The target was large ribosomal subunit protein uL22 from Chloroflexota.

Target sequence: MQVRAIAKDIGISPRKMRLVTNAVKGLRVNEALAILQYLPNAGATPVRKVVASAAANAENNYSLNPDDLYILNIVADDSFRIKRVKPRSHGRAARILRRFCHVTVIVSDDPADAGR

Starting minibinder: QIPLEFKSRESMRIFIRRVRILFELYKEENGDDDDDDLSMKVINPNGRPLGDDDEYIIILKIKDKDGNPITIRYILRLVQ

This is the structural model for those sequences.
Amino acid sequence: MQVRAIAKDIGISPRKMRLVTNAVKGLRVNEALAILQYLPNAGATPVRKVVASAAANAENNYSLNPDDLYILNIVADDSFRIKRVKPRSHGRAARILRRFCHVTVIVSDDPADAGR
Amino acid sequence: QIPLEFKSRESMRIFIRRVRILFELYKEENGDDDDDDLSMKVINPNGRPLGDDDEYIIILKIKDKDGNPITIRYILRLVQ
Repeated sequence: MQVRAIAKDIGISPRKMRLVTNAVKGLRVNEALAILQYLPNAGATPVRKVVASAAANAENNYSLNPDDLYILNIVADDSFRIKRVKPRSHGRAARILRRFCHVTVIVSDDPADAGR
Repeated sequence: QIPLEFKSRESMRIFIRRVRILFELYKEENGDDDDDDLSMKVINPNGRPLGDDDEYIIILKIKDKDGNPITIRYILRLVQ
């Protein structure tokens, strides 16, 4: 049984976020939550929250045992970029690019889903 | 201390590499002054070359949000 959760519009670049998501990919959910609690990297808190949300959905909606859940897949994708235009004293506008991502996690209790 | 179980030595090696990458990013962003306060050690308690053992300990010395030193230990064990 696969259960997914998405965290949208996280103000961390997809590149930096992927470093965090790759570190927990394939781990048991309880192990991933424990790691993310103490990782100092900025992406750790939003990843911990979305993994916990997927596990809660699995338990509450499908009656799955949280102790049997593992992260089947977790990915960070580009969400959108915000362009902002600031007035400047020289009449020139300055562009500010802020990168956002979303994180999608799939948890499973089925060992056959893991493949290798 | 945080226990982690792995089904293969390859997955343990991959995890260690990924934590190394995260630590180096953290150090680049936060370690302006003194490298001695921030470290990552990987301990092989059985003395075998890294990647050939059934157990590893990752020791991270980092700072919390208040700047206080903290030590985090991940205990990696192969489970068959």

All structures and binding outcomes described here were computed predictions, not measurements.

## Mutant 1: Leu4Lys

Leu4Lys was predicted to be severely damaging. Leu4, on the binder's first strand, had rested against target Glu31 and Ile35, and with lysine there the binder could not be placed reliably. A charge beside Ile35 probably cost more than any pairing with Glu31 could repay.

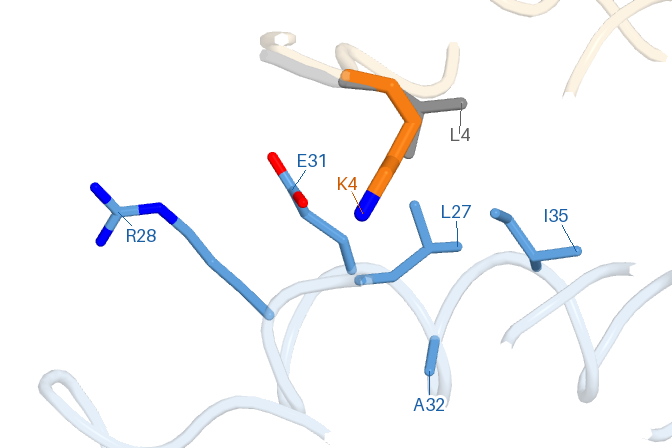
Leu4Lys laid onto the parent's pose near target Glu31 and Ile35, with the old side chain gray, the new one orange and target residues blue. Only one of the repeated predictions is pictured each time, with dashes for its possible hydrogen bonds; the text follows the consensus of the predictions, so the two can differ.

## Mutant 2: Ile2Tyr + Tyr26Trp

Ile2Tyr + Tyr26Trp left predicted affinity about level, and the parent was kept. On the binder's first helix, tryptophan covered target Pro40 as tyrosine had. Binder Tyr2 lost isoleucine's contacts with target Ala34, Ile35 and Tyr38, but the pose shifted and binder Phe6 and Phe15 reached target Glu31, perhaps compensating.

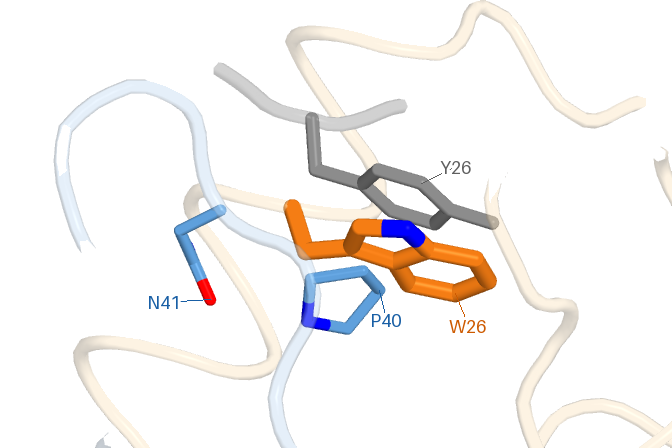
Tyr26Trp beside target Pro40 and Asn41.

## Mutant 3: Arg18Glu

Arg18Glu came out behind in the prediction. This first-helix position still lay against target Asn22 and Ala23, but its hydrogen bond to the Asn22 backbone was gone. Glutamate cannot donate to a backbone carbonyl, and its negative charge may have been unwelcome there.

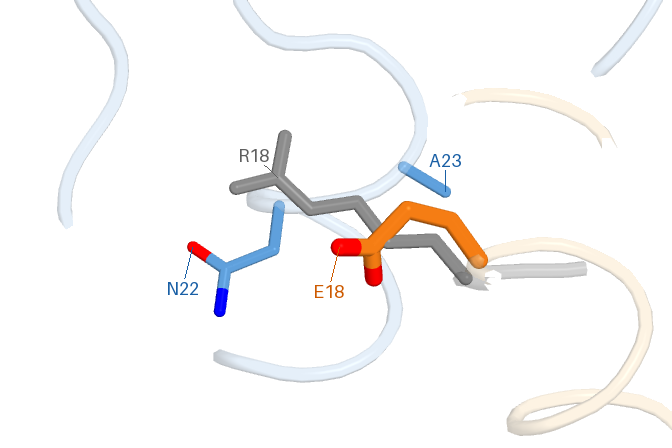
Arg18Glu next to target Asn22 and Ala23.

## Mutant 4: Ile62Asp + Ile72Lys

The calculation strongly disfavored Ile62Asp + Ile72Lys. The isoleucines, on the binder's third and fourth strands, had touched target Pro40 and Tyr38 respectively, and no dependable binding mode remained. Putting charges against those rings likely spoiled a nonpolar patch, although neither change was tested alone.

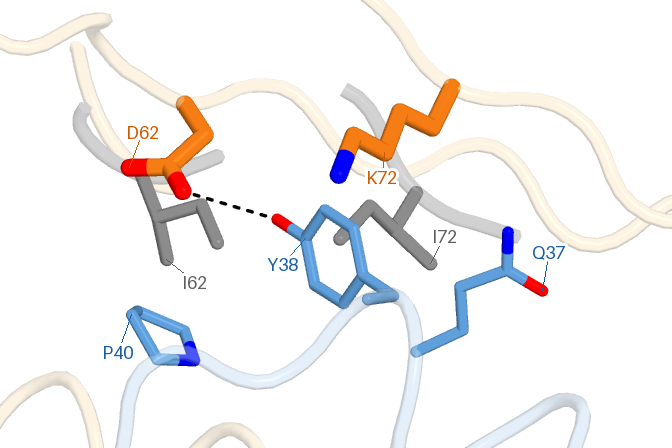
Ile62Asp + Ile72Lys with target Gln37, Tyr38 and Pro40.

## Mutant 5: Leu4Asn + Glu5Asn

Predicted affinity fell with Leu4Asn + Glu5Asn. In a shifted pose, binder Asn4 only grazed target Glu31 and no longer reached Ile35. Binder position 5 lost its backbone hydrogen bond to target Glu31 and merely brushed Arg28. Any relief from separating the two glutamates seemed to be outweighed by the loosened first strand.

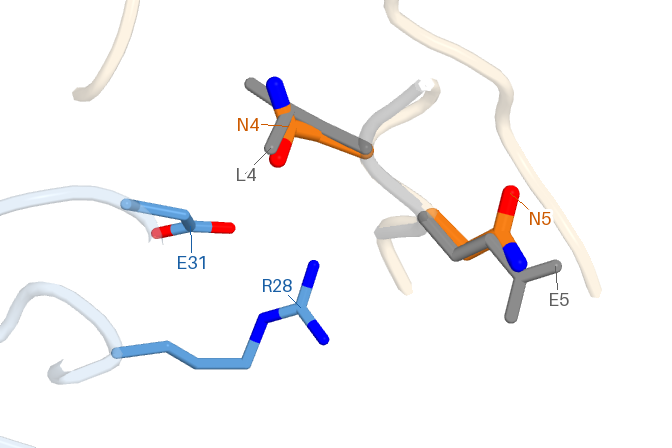
Leu4Asn + Glu5Asn near target Arg28 and Glu31, with the parent laid onto the new pose.

## Mutant 6: Tyr74Phe

Tyr74Phe was superior by the score and became the parent. Without its hydroxyl, this fourth-strand ring moved from target Ile35 to Ala34, and the binder resettled. Its Phe6 and Phe15 gained target Glu31, and its Arg18 hydrogen-bonded to the backbone of target Ala23, while its Ile2 and Leu4 gave up packing. A fully nonpolar ring may have suited this hydrophobic helix face better, since similar gains elsewhere had not been enough in mutant 2.

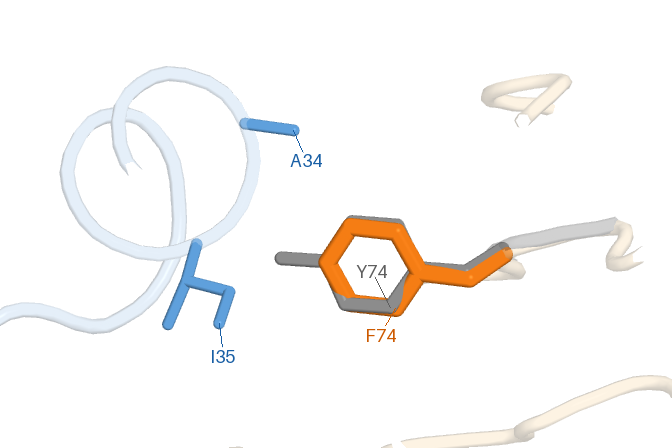
Tyr74Phe beside target Ala34 and Ile35, with the earlier binder laid onto the new pose.

## Mutant 7: Phe15Asp + Leu60Lys

Phe15Asp + Leu60Lys came out far behind the new parent in the prediction. Binder Phe15, on the first helix, had covered target Glu31 and Ile35, while binder Leu60, on the third strand, had met target Leu39. The mutant had no convincing docked position. Both changes charged a nonpolar contact, and the aspartate may also have repelled target Glu31.

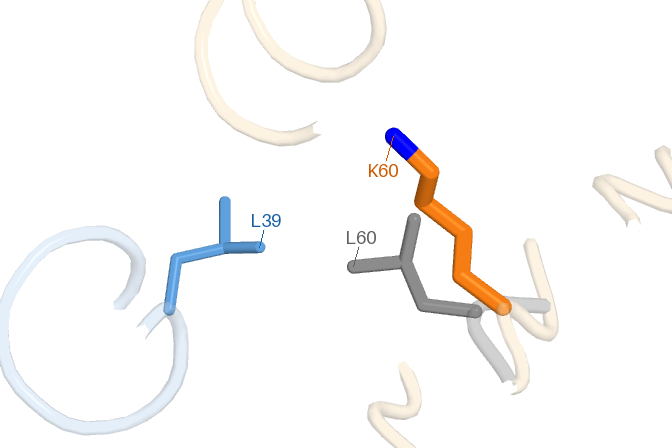
Leu60Lys laid onto the parent's pose beside target Leu39.

## Mutant 8: Leu22Met

With Leu22Met, predicted affinity fell sharply. Leu22, on the binder's first helix, had sat among target Val20, Ala23 and Ile35, with a backbone hydrogen bond to Asn41. Methionine instead contacted target Leu19, Ala23, Leu39 and Asn41, without that bond. The pose moved and the contacts gained elsewhere with Tyr74Phe disappeared, suggesting that this parent could not house the longer side chain without rearranging.

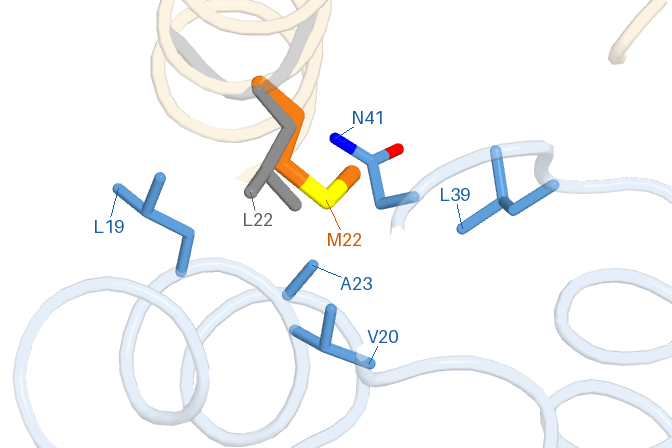
Leu22Met among target Leu19, Val20, Ala23, Leu39 and Asn41, with the parent laid onto the new pose.

## Mutant 9: Ile2Val + Glu5Ile

Ile2Val + Glu5Ile was predicted to be tolerated, with no real gain, and was not carried forward. Binder Val2 still reached target Tyr38. Binder Ile5 leaned on target Arg28 and made a backbone hydrogen bond to Glu31, but these additions to the first strand brought no evident net benefit.

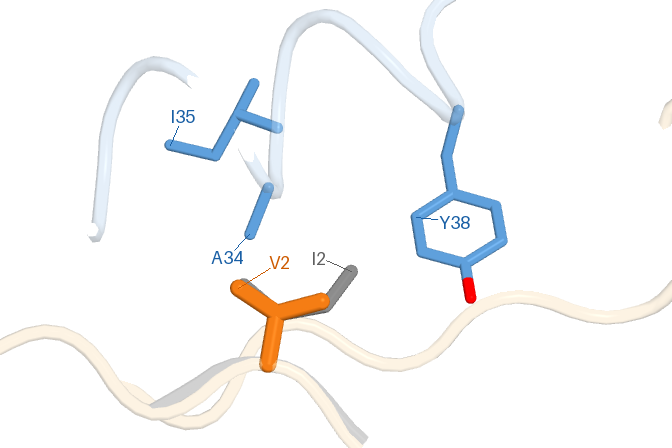
Ile2Val near target Ala34, Ile35 and Tyr38, with the parent laid onto the new pose.

## Mutant 10: Phe15Met + Ile21Met

Phe15Met + Ile21Met was inferior by the score. On the binder's first helix, Met15 kept target Glu31 and Ile35 and added Leu27, while binder Met21 settled more closely against target Ala23. Elsewhere, binder Val19 lost target Ile35, and binder Phe74 slid from target Ala34 to Ile35. Flexible methionines may have supported the surrounding packing less well, though the contacts gave no clear explanation.

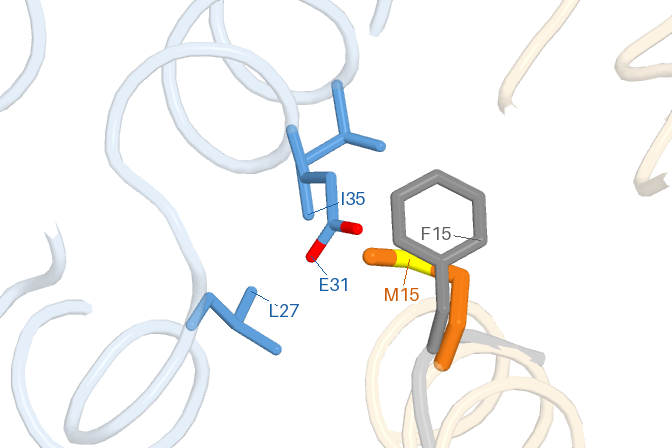
Phe15Met with target Leu27, Glu31 and Ile35.

## Mutant 11: Arg18Val + Tyr26Leu

Arg18Val + Tyr26Leu came out roughly even in the prediction, so the parent stayed. Valine gave up arginine's hydrogen bonds to the target backbone at Ala23 and Lys25, but kept the packing against Ala23 and Leu27 and added Ile35. Binder Leu26 touched target Pro40 and Asn41. The new packing plausibly offset the lost bonds.

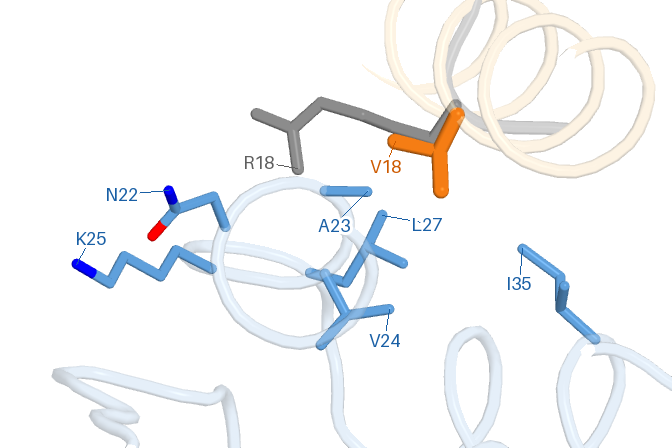
Arg18Val near target Ala23, Lys25, Leu27 and Ile35.

## Mutant 12: Phe6Tyr + Ile70Arg

The calculation favored Phe6Tyr + Ile70Arg, and both changes joined Tyr74Phe in the parent. On the binder's first strand, Tyr6 kept its ring against target Glu31 and added a hydrogen bond to it, while binder Tyr26 picked up target Leu39. Position 70, on the fourth strand, made no lasting target contact before or after. The new bond was the more obvious explanation, but the two changes were not separated.

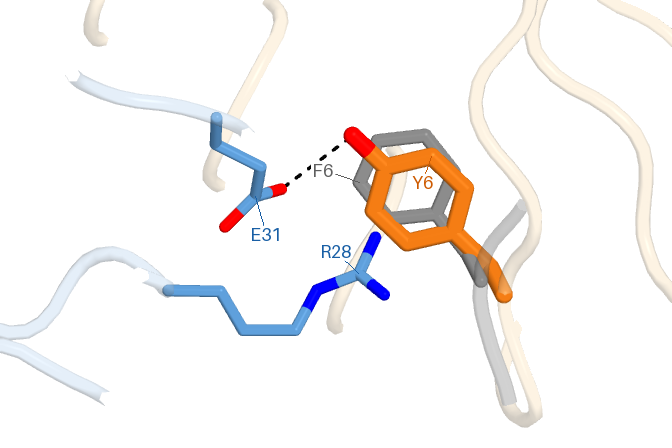
Phe6Tyr beside target Arg28 and Glu31.

## Mutant 13: Arg18Tyr

Arg18Tyr was far inferior by the score. Tyrosine retained the packing against target Ala23 and Leu27 and the hydrogen bond to the Lys25 backbone, but lost the bond to Ala23. Binder Tyr26 also let go of target Leu39. Since valine had been tolerated in mutant 11 with neither bond, a poor fit of the rigid ring seemed likelier than bond loss alone, although the contacts did not account for so large a drop.

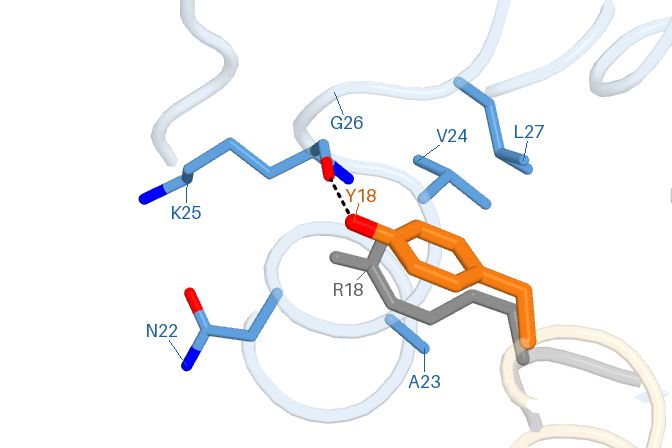
Arg18Tyr alongside target Asn22 through Leu27.

## Mutant 14: Tyr6Phe + Val19Leu

Tyr6Phe + Val19Leu was disfavored by the calculation. Binder position 6 lost its hydrogen bond to target Glu31 and moved onto Leu27. On the binder's first helix, Leu19 abandoned valine's contact with target Ile35 and scarcely reached Leu39. The pose shifted, pulling binder Phe15 off target Glu31, and either the missing hydroxyl or the added bulk could have been responsible.

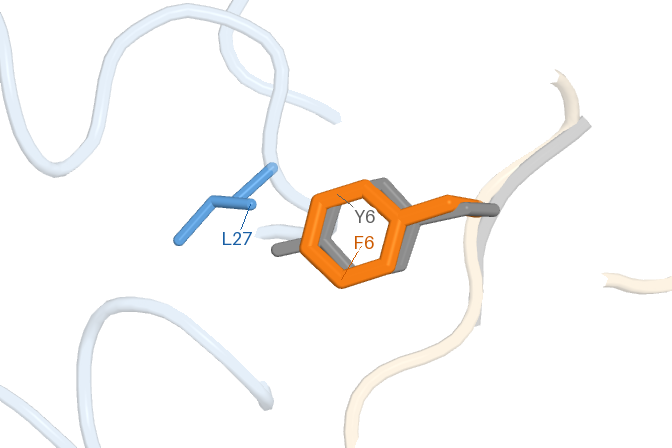
Tyr6Phe near target Leu27, with the parent laid onto the new pose.

## Mutant 15: Leu4Phe + Leu22Met

Predicted affinity rose with Leu4Phe + Leu22Met, and both changes were carried forward. Where binder Leu4 had only skimmed target Arg28 and Glu31, phenylalanine lay across Asn30, Glu31 and Ala34. Binder Met22 preserved leucine's contacts with target Val20, Ala23 and Ile35 and its backbone hydrogen bond to Asn41, and also packed against that asparagine. Binder Phe23 took over from Tyr26 on target Leu39.

Leu22Met alone had been strongly disfavored in an earlier parent. Here binder Phe4, or the Tyr6 and Arg70 acquired since, may have steadied the pose enough to accommodate it.

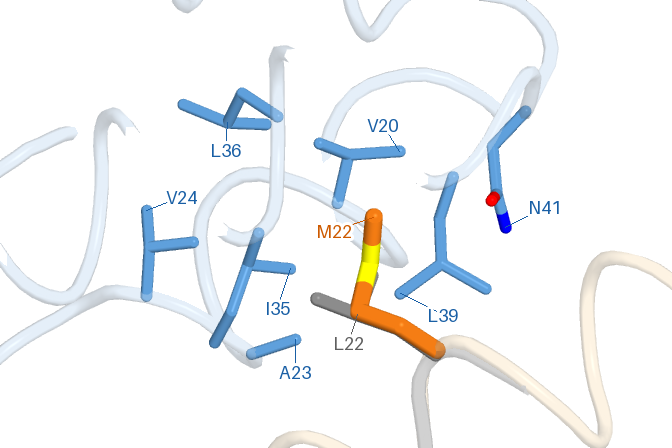
Leu22Met among target Val20, Ala23, Ile35, Leu39 and Asn41.

## Mutant 16: Phe23Arg

Phe23Arg was predicted to be highly damaging. Phe23, on the binder's first helix, had covered target Leu39, whereas arginine found no stable partner. Binder Ile2 and Val19 also lost target Tyr38 and Ile35 respectively. A charge apparently suited this hydrophobic surface poorly and disturbed the packing beyond it.

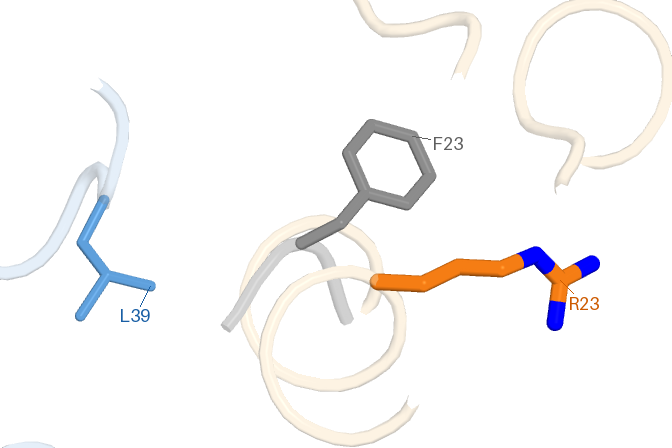
Phe23Arg beside target Leu39.

## The final design

The best design overall was mutant 15, which carried Leu4Phe + Phe6Tyr + Leu22Met + Ile70Arg + Tyr74Phe. It came out far ahead of the starting minibinder in the prediction, and its interface was modelled with confidence.

Final sequence: QIPFEYKSRESMRIFIRRVRIMFELYKEENGDDDDDDLSMKVINPNGRPLGDDDEYIIILKIKDKDGNPRTIRFILRLVQ

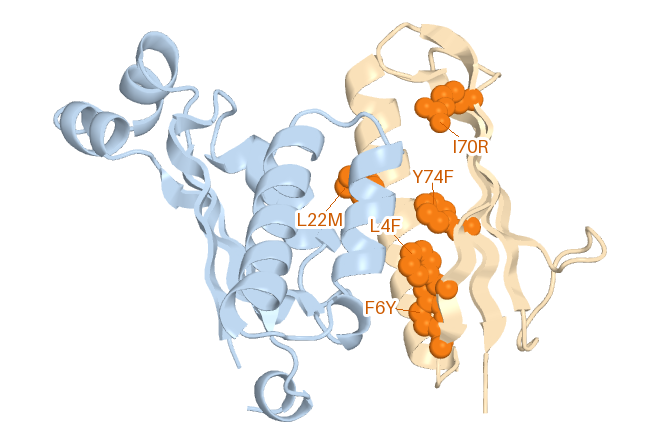
The final complex, with the target pale blue, the binder pale orange and the side chains that differ from the start as orange spheres.

## What this target wanted

The predictions favored nonpolar cover for the target surface formed by Ala34, Ile35, Tyr38, Leu39 and Pro40. The binder's first helix supplied Phe15, Val19, Met22, Phe23 and Tyr26, and its strands supplied Leu60, Ile62, Ile72 and Phe74. Removing the hydroxyl at position 74 was the only gain traced to a single change. Around target Glu31, the favored binder offered a broad ring at position 4 and a hydrogen-bonding tyrosine at 6, each introduced with another change. At binder position 18, arginine bonded to the target backbone, and valine was tolerated in a paired change. Positions 2, 5 and 26 also allowed some variation.

The calculation disfavored charges on the binder's nonpolar face, whether at 4 or 23 alone or in the pairs 15 with 60 and 62 with 72. It also disfavored glutamate or tyrosine at 18, paired asparagines at 4 and 5, and paired methionines at 15 and 21. Position 22 called for a nonpolar side chain seated against target Val20, Ala23 and Ile35, with methionine acceptable only where the surrounding pose held.